# Mutating a nanobody against a LysR-family helix-turn-helix protein

The target is a regulatory helix-turn-helix protein of the LysR family, from Pseudomonadota, and the sequence used here may be a single domain of it. The site is mostly helical, with leucines and aromatic residues alongside a few polar ones. The binder is a 113-residue nanobody.

Target sequence: MDWDNLRFFLELSRAKKLTVAARRLGVDHTTVARRVPALEKSLGQPLFIRDGSGYGPTEAGHRLLV

Starting nanobody: QVQLQESGGGLVQPGGSLRLSCAASGTPLFVGTTGWYRQAPGKERELVASINIRGRIKYAESVEGRFTISRDNVKNTLYLQMNSLKPEDTAMYYCRDYLFQSWGQGTQVTVSS

Folding the sequences together gives this model.
Amino acid sequence: MDWDNLRFFLELSRAKKLTVAARRLGVDHTTVARRVPALEKSLGQPLFIRDGSGYGPTEAGHRLLV
Amino acid sequence: QVQLQESGGGLVQPGGSLRLSCAASGTPLFVGTTGWYRQAPGKERELVASINIRGRIKYAESVEGRFTISRDNVKNTLYLQMNSLKPEDTAMYYCRDYLFQSWGQGTQVTVSS
Repeated sequence: MDWDNLRFFLELSRAKKLTVAARRLGVDHTTVARRVPALEKSLGQPLFIRDGSGYGPTEAGHRLLV
Repeated sequence: QVQLQESGGGLVQPGGSLRLSCAASGTPLFVGTTGWYRQAPGKERELVASINIRGRIKYAESVEGRFTISRDNVKNTLYLQMNSLKPEDTAMYYCRDYLFQSWGQGTQVTVSS
């Protein structure tokens, strides 16, 4: 488990878009696109649902944010 | 799924101390909100203490200043240090992992002279 992936999750949940989250984190958007699925794999749970160019939390994503 | 196992309960005199442990198996563990709940006979299960993904801790008012929650991510273990125990703390204590919606089987704490 790479615990640094949690901060990518937190920022994407706030920003709702990869490019916005990446900008706020100071990384390329491909970094966000790689690290969030890595977290989902390590947890065995999808945390986001894509909605066009945006991201919304799944039920597991909501539980992780509480 | 995560399996949770509480331990550390027992019989203790008023003013005594106990440390509860909740070990989790499976990966990853205690990442999101996790906590301790208790249920006394004839009462609803109530939150005792919790810690969230950001490390923010909450305590029930009745235990604040006496109980301390902590987690050890290396050992995948959640702890509850219970000091200055009172008879009203008598209950079955459960740990919960909110992400996985998991409960342990409980450990009994009895505070009696």

Every structure and binding effect here is computed, not measured. Residues are numbered sequentially along each chain, without an antibody numbering scheme.

At the start, the nanobody's three binding loops all meet the target: CDR1 around Met1 and Trp3, CDR2 at Phe9 and Leu10, and CDR3 around Leu43, Arg63 and Leu64. Each candidate is made by mutating the current lead, the best nanobody so far.

1. F100Y adds a hydroxyl to Phe100 in CDR3, which only grazes the target's Leu43 and Gln45. Relative to the starting design, predicted binding improves. The tyrosine hydrogen-bonds to the backbone of Leu43 and rests against Gln45, so the hydroxyl probably anchors a loosely placed ring. This candidate becomes the current lead.

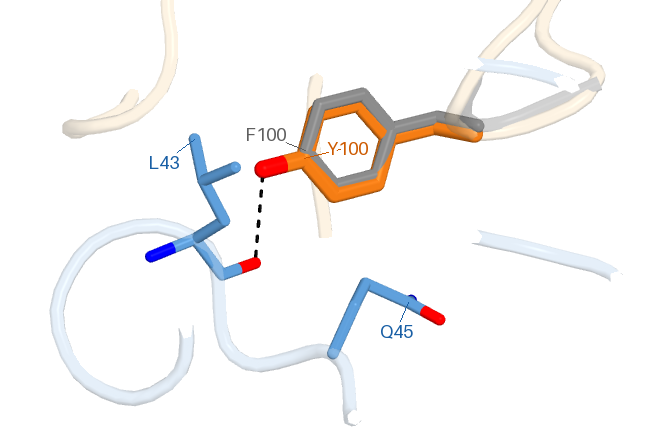
F100Y beside target Leu43 and Gln45, with the old side chain gray, the new one orange and target residues blue. In every panel, a dashed line is a polar contact in that particular model; a bond that most other predictions lack is treated as absent in the text.

2. L29Q+L99N makes two leucines polar. Leu29 in CDR1 brushes target Trp3, while Leu99 in CDR3 sits against target Leu43, Ala60 and Leu64 and hydrogen-bonds through its backbone to Arg63. Edited this way, the nanobody is expected to bind far less strongly. No reliable pose emerges. An amide would suit the greasy surroundings of position 99 poorly, though either mutation could contribute.

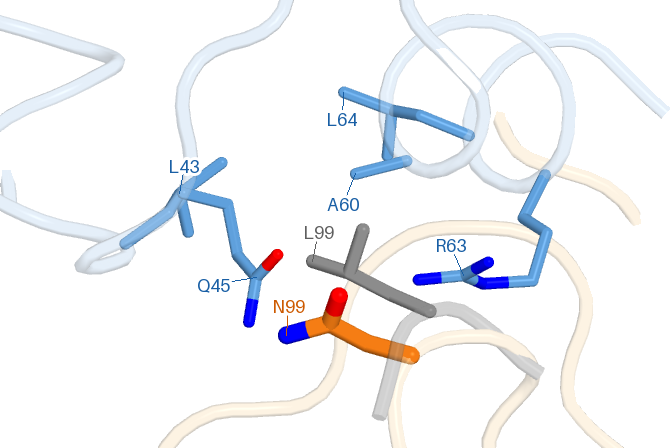
L99N, laid onto the earlier design's pose, among target Leu43, Ala60, Arg63 and Leu64.

3. I53L+Y98T changes Ile53 in CDR2, which contacts target Phe9, Leu10 and Leu64, and Tyr98 in CDR3, whose backbone bonds to target Arg63. Introducing the pair decreases predicted affinity, and the nanobody's placement becomes uncertain. Leucine is about as hydrophobic as isoleucine but branches differently, so shape may matter at 53, unless the threonine is responsible.

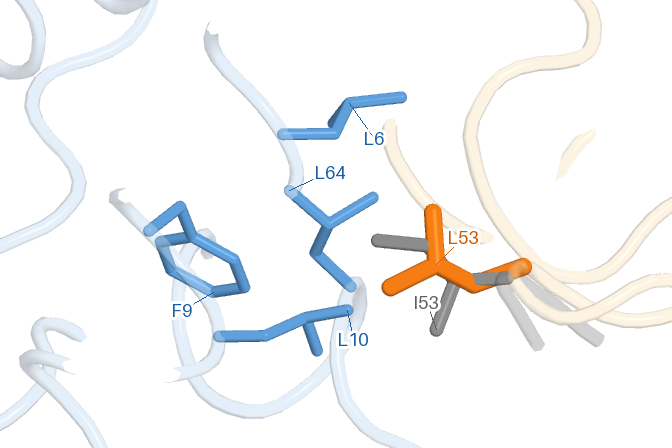
I53L with target Leu6, Phe9, Leu10 and Leu64.

4. T33R+Y98V replaces Thr33 in CDR1, which hydrogen-bonds to the backbone of target Val66, and Tyr98, with its backbone bond to target Arg63. The complex is predicted to form more readily. Arg33 keeps the bond and also lies against Val66, while Val98 only skims Arg63. Arginine's long side chain may supply useful packing, but the two effects cannot be separated here. Both mutations join the current lead.

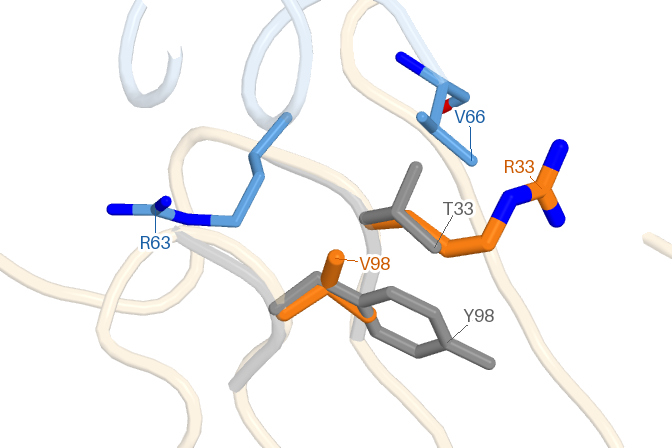
Y98V and T33R with target Arg63 and Val66.

5. I53V+L99G trims Ile53, which sits on target Phe9, Leu10 and Leu64, and removes the Leu99 side chain from among target Leu43, Ala60 and Leu64. In the model, the nanobody appears to bind far less tightly and has no dependable pose. Losing hydrophobic bulk in two places at once is a plausible cause, and glycine may also loosen CDR3.

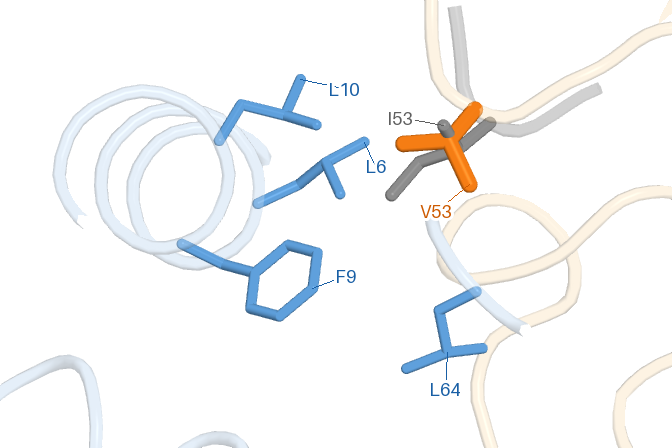
I53V beside target Leu6, Phe9, Leu10 and Leu64.

6. P28L+Y100F replaces Pro28 in CDR1, which rests on target Met1, and removes the Tyr100 hydroxyl that bonds to target Leu43. Against the current lead, computed binding improves. Leu28 makes no lasting contact, and Phe100 only brushes target Leu43 and Gln45. However, the binder's Leu29 now settles onto target Met1 and Leu43, while its Val31 leaves target Leu64. Removing proline's constraint may let CDR1 rearrange. Both mutations are carried forward, undoing F100Y.

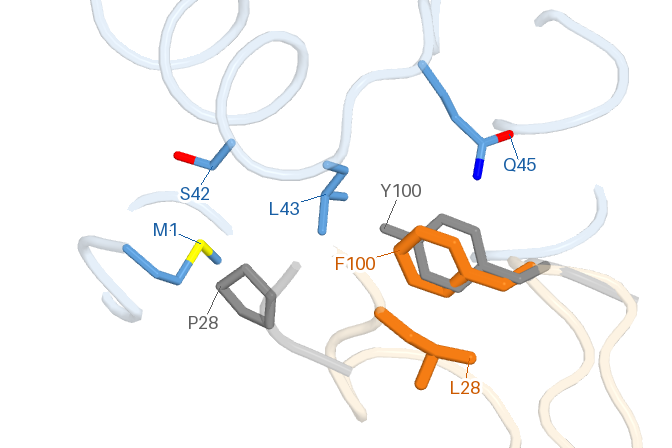
Y100F and P28L with target Met1, Ser42, Leu43 and Gln45.

7. F30Y+V31P alters two CDR1 neighbors. Phe30 lightly touches target Trp3, and Val31 nestles against target Trp3, Leu6 and Leu43. So edited, the nanobody is predicted to bind much less strongly, and it cannot be placed with confidence. Proline restricts the backbone and could distort the loop at a close contact, although the added hydroxyl may also play a part.

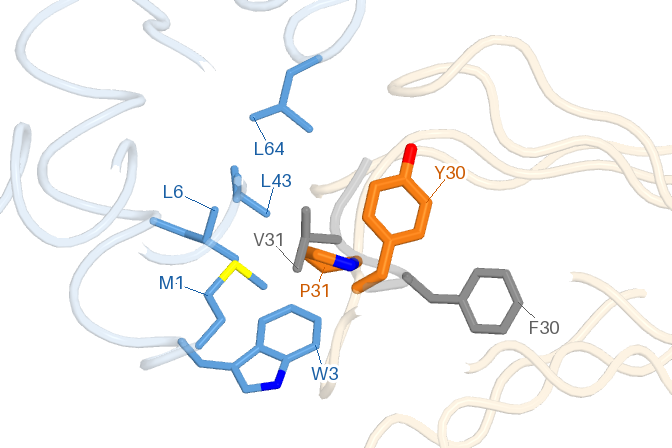
V31P and F30Y near target Trp3, Leu6 and Leu43.

8. V98Y+L99A changes Val98, which now packs against and backbone-bonds to target Arg63, and Leu99, which contacts target Leu43, Gln45, Ala60 and Leu64. Introducing them sharply lowers predicted affinity and leaves no trustworthy pose. Alanine's single methyl is probably too small for the space leucine fills, though this pair alone cannot divide the blame.

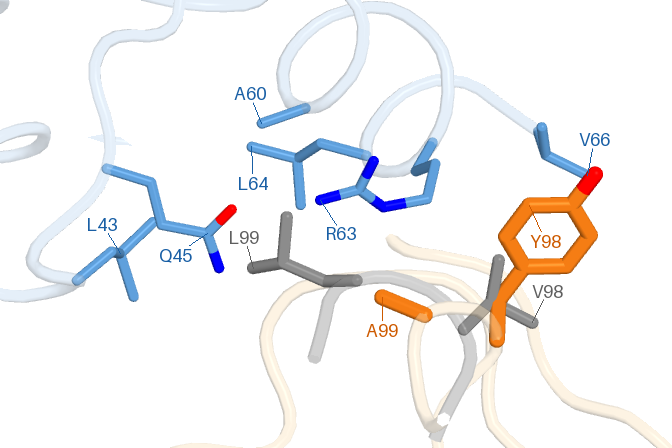
L99A and V98Y, laid onto the earlier design's pose, with target Leu43, Ala60, Arg63 and Leu64.

9. T27I puts a hydrophobic side chain in place of Thr27, a CDR1 residue with no consistent target contact. The complex is expected to form far less readily, and its geometry is unresolved. The contacts do not explain this, although an effect on the loop's own shape is possible.

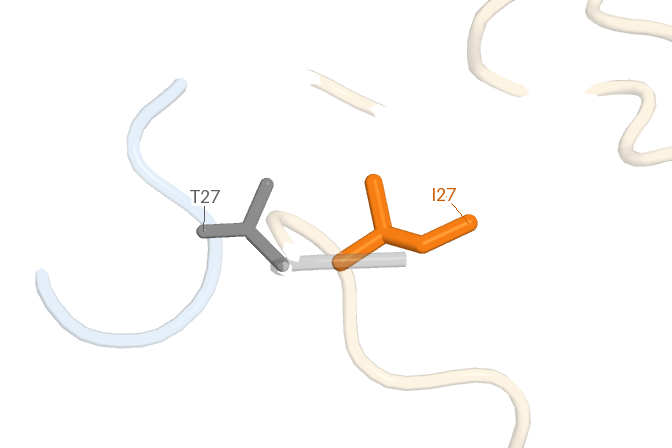
T27I, with no target residue close enough to draw.

10. R54K+L99T swaps Arg54 in CDR2, which leans on target Leu10, and Leu99, in its hollow between target Leu43, Gln45, Ala60 and Leu64. The modelled nanobody appears to bind much less tightly, with no well-defined pose. Threonine is short and partly polar, a likely mismatch for that hollow. Lysine keeps the charge but lacks arginine's flat end group, which could also matter.

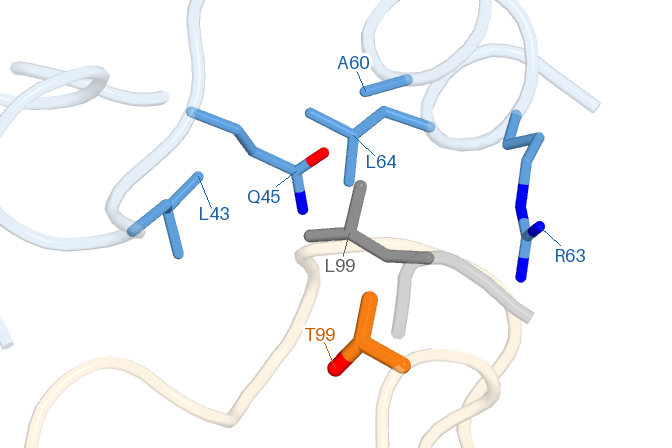
L99T among target Leu43, Gln45, Ala60, Arg63 and Leu64.

11. R54K+L99M makes the same change beside target Leu10 and puts methionine where Leu99 meets target Leu43 and Leu64. Compared with the current lead, predicted binding deteriorates greatly, and the pose is again unreliable. Methionine is hydrophobic, so either its flexible, unbranched chain fits poorly or the shared R54K is costly in itself.

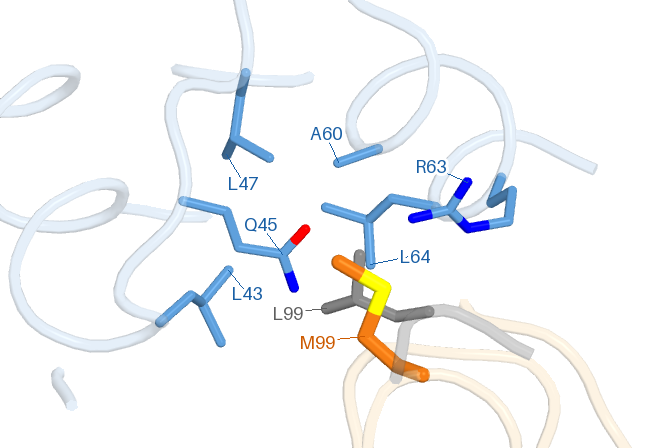
L99M with target Leu43, Leu47, Ala60 and Leu64.

12. V31W+N52V enlarges Val31, which meets target Trp3, Leu6 and Leu43, and replaces Asn52 in CDR2, which grazes target Val66. With these mutations, the nanobody is expected to bind far less strongly. No convincing arrangement is found. Tryptophan may be too bulky for the valine's niche, though the lost asparagine could also have supported CDR2.

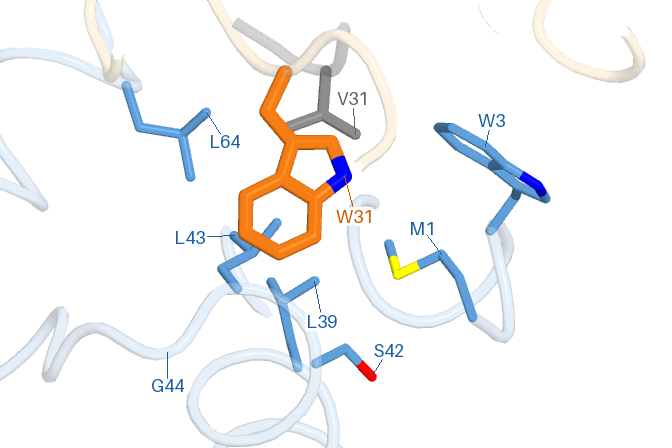
V31W, laid onto the earlier design's pose, near target Met1, Trp3, Leu43 and Leu64.

13. L28P restores proline in place of Leu28, which has no stable contact with the target. Introducing it decreases computed affinity. Pro28 regains target Met1, which the binder's Val31 also touches, but binder Leu29 loses target Met1 and Leu43, and binder Val98 stops packing against target Arg63. This single change shows that leucine is preferred at 28, probably because it lets its neighbor reach the target.

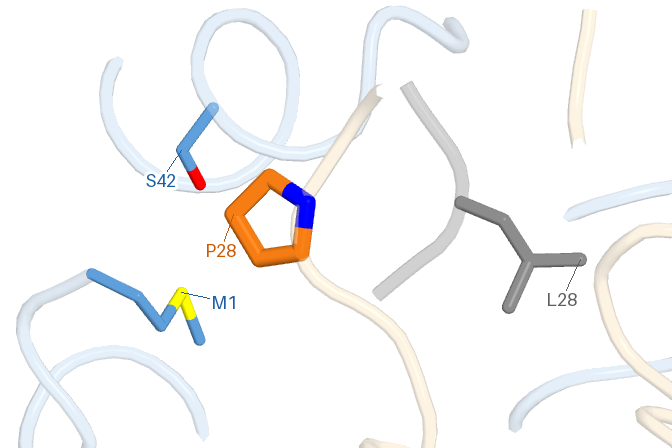
L28P, with the old binder laid onto the new pose, beside target Met1 and Ser42.

14. G32V+R54V places valines at Gly32 in CDR1, which just reaches target Leu64, and Arg54, which lies on target Leu10. The complex is predicted to form much less readily, and no pose is firm enough to interpret. There may be no room for a side chain at 32, or valine may be too short at 54.

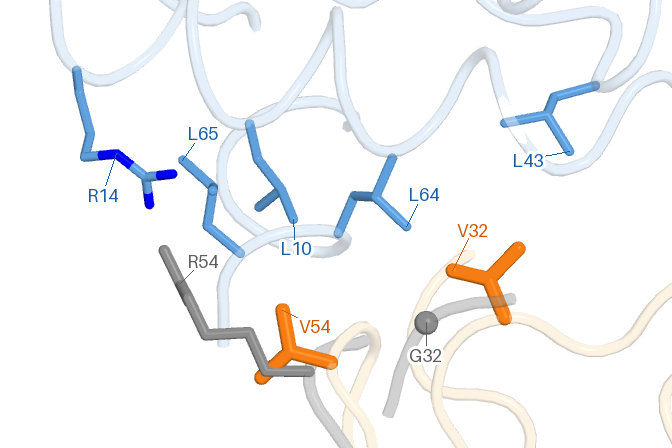
G32V and R54V, laid onto the earlier design's pose, with target Leu10, Arg14 and Leu64.

15. V98Y+L99F installs aromatic rings at Val98, beside target Arg63, and Leu99, among target Leu43, Gln45, Ala60 and Leu64. In the prediction, the nanobody appears to bind about as tightly. Phe99 keeps leucine's contacts and adds packing against target Leu47 and Arg63. Tyr98 lies against target Arg63 and Val66 but loses the backbone bond, and binder Val31 regains target Leu64. The hollow seems able to hold a ring, but without a net gain the current lead stays.

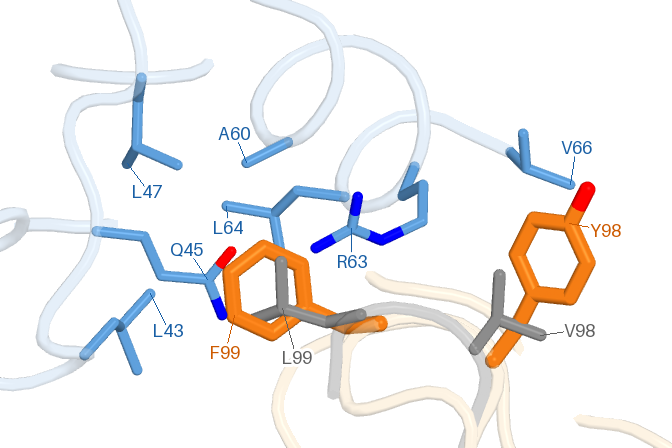
L99F and V98Y with target Leu43, Leu47, Arg63, Leu64 and Val66.

16. L29E+I53T brings a charge to Leu29, which covers target Met1 and Leu43, and a hydroxyl to Ile53, which covers target Phe9, Leu10 and Leu64. Relative to the current lead, modelled binding deteriorates severely, with no credible pose. Both mutations put water-loving groups against oily surfaces, a likely penalty whose shares are unknown.

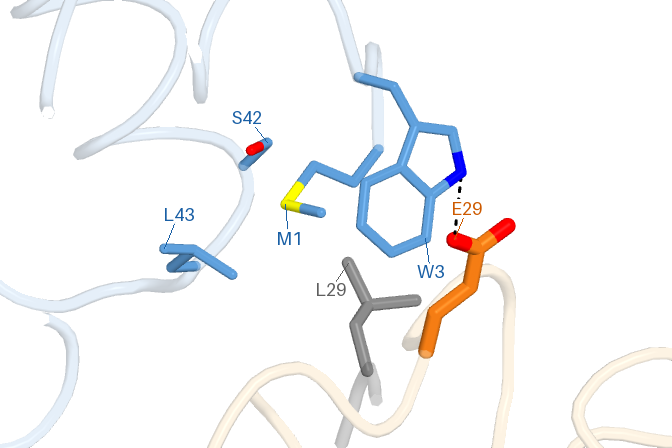
L29E near target Met1, Trp3, Ser42 and Leu43.

17. V98Y alone replaces the valine that packs against target Arg63 and bonds to it through the backbone. The edited nanobody is expected to bind less strongly. Tyr98 makes only glancing contact with Arg63, suggesting that compact valine seats this backbone better. By comparison, L99F seems to have offset this cost in candidate 15, while L99A deepened it in candidate 8.

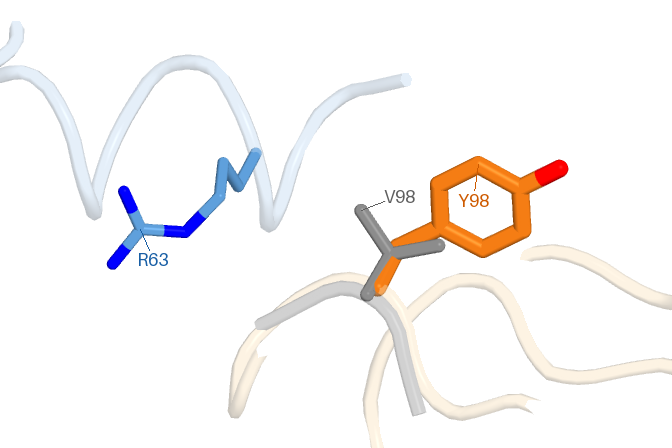
V98Y beside target Arg63.

18. F30L+I53Y changes Phe30, at the edge of target Trp3, and Ile53, against target Phe9, Leu10 and Leu64. Introducing both greatly reduces predicted affinity. Leu30 still just brushes Trp3, while Tyr53 keeps Leu10 and Leu64 but trades Phe9 for target Leu65. The binder's Val31 also loses target Leu6, and its Arg54 loses target Leu10. The larger ring may push these contacts apart, though F30L cannot be cleared.

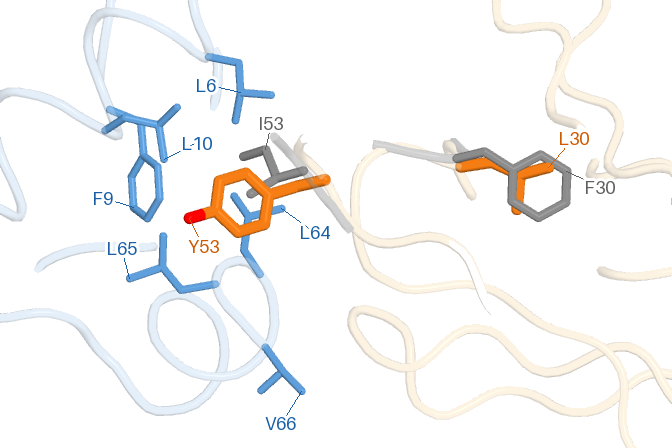
I53Y and F30L with target Leu6, Phe9, Leu10, Leu64 and Leu65.

The best design overall is candidate 6, which differs from the start by P28L+T33R+Y98V. It is predicted to bind far better than the starting nanobody, and its interface is modelled with moderate confidence.

Final nanobody: QVQLQESGGGLVQPGGSLRLSCAASGTLLFVGRTGWYRQAPGKERELVASINIRGRIKYAESVEGRFTISRDNVKNTLYLQMNSLKPEDTAMYYCRDVLFQSWGQGTQVTVSS

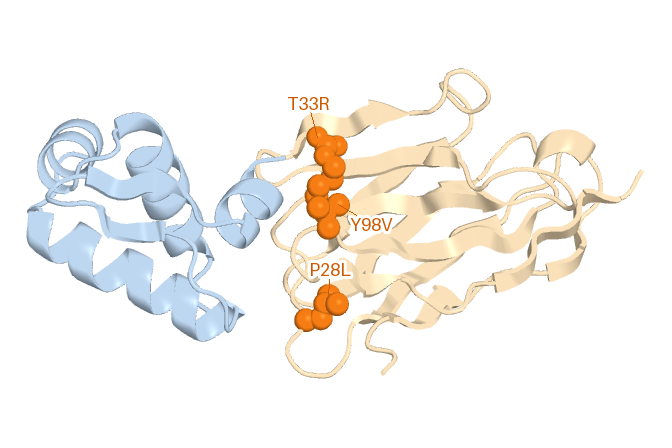
The final complex, with the target pale blue, the binder pale orange and the side chains that differ from the start as orange spheres.

For this target, the predictions favor closely fitted hydrophobic side chains on all three loops. Binder Leu29 covers target Met1 and Leu43, Val31 meets target Trp3, Leu6 and Leu43, and Ile53 sits on target Phe9, Leu10 and Leu64. Position 99 fills the hollow around target Leu43, Ala60 and Leu64, where leucine or phenylalanine serves. Around this core, the binder's backbone at 98 and 99 bonds to target Arg63, Arg33 holds target Val66, and Arg54 rests on target Leu10. Single mutations support leucine over proline at 28 and valine over tyrosine at 98.

The predictions discourage polar residues at binder positions 29, 53 and 99, small ones at 99, proline or tryptophan at 31, and replacing Ile53 or Arg54, although most of that evidence comes from paired mutations. They also favor keeping threonine over isoleucine at 27, since a loop residue can matter without touching the target.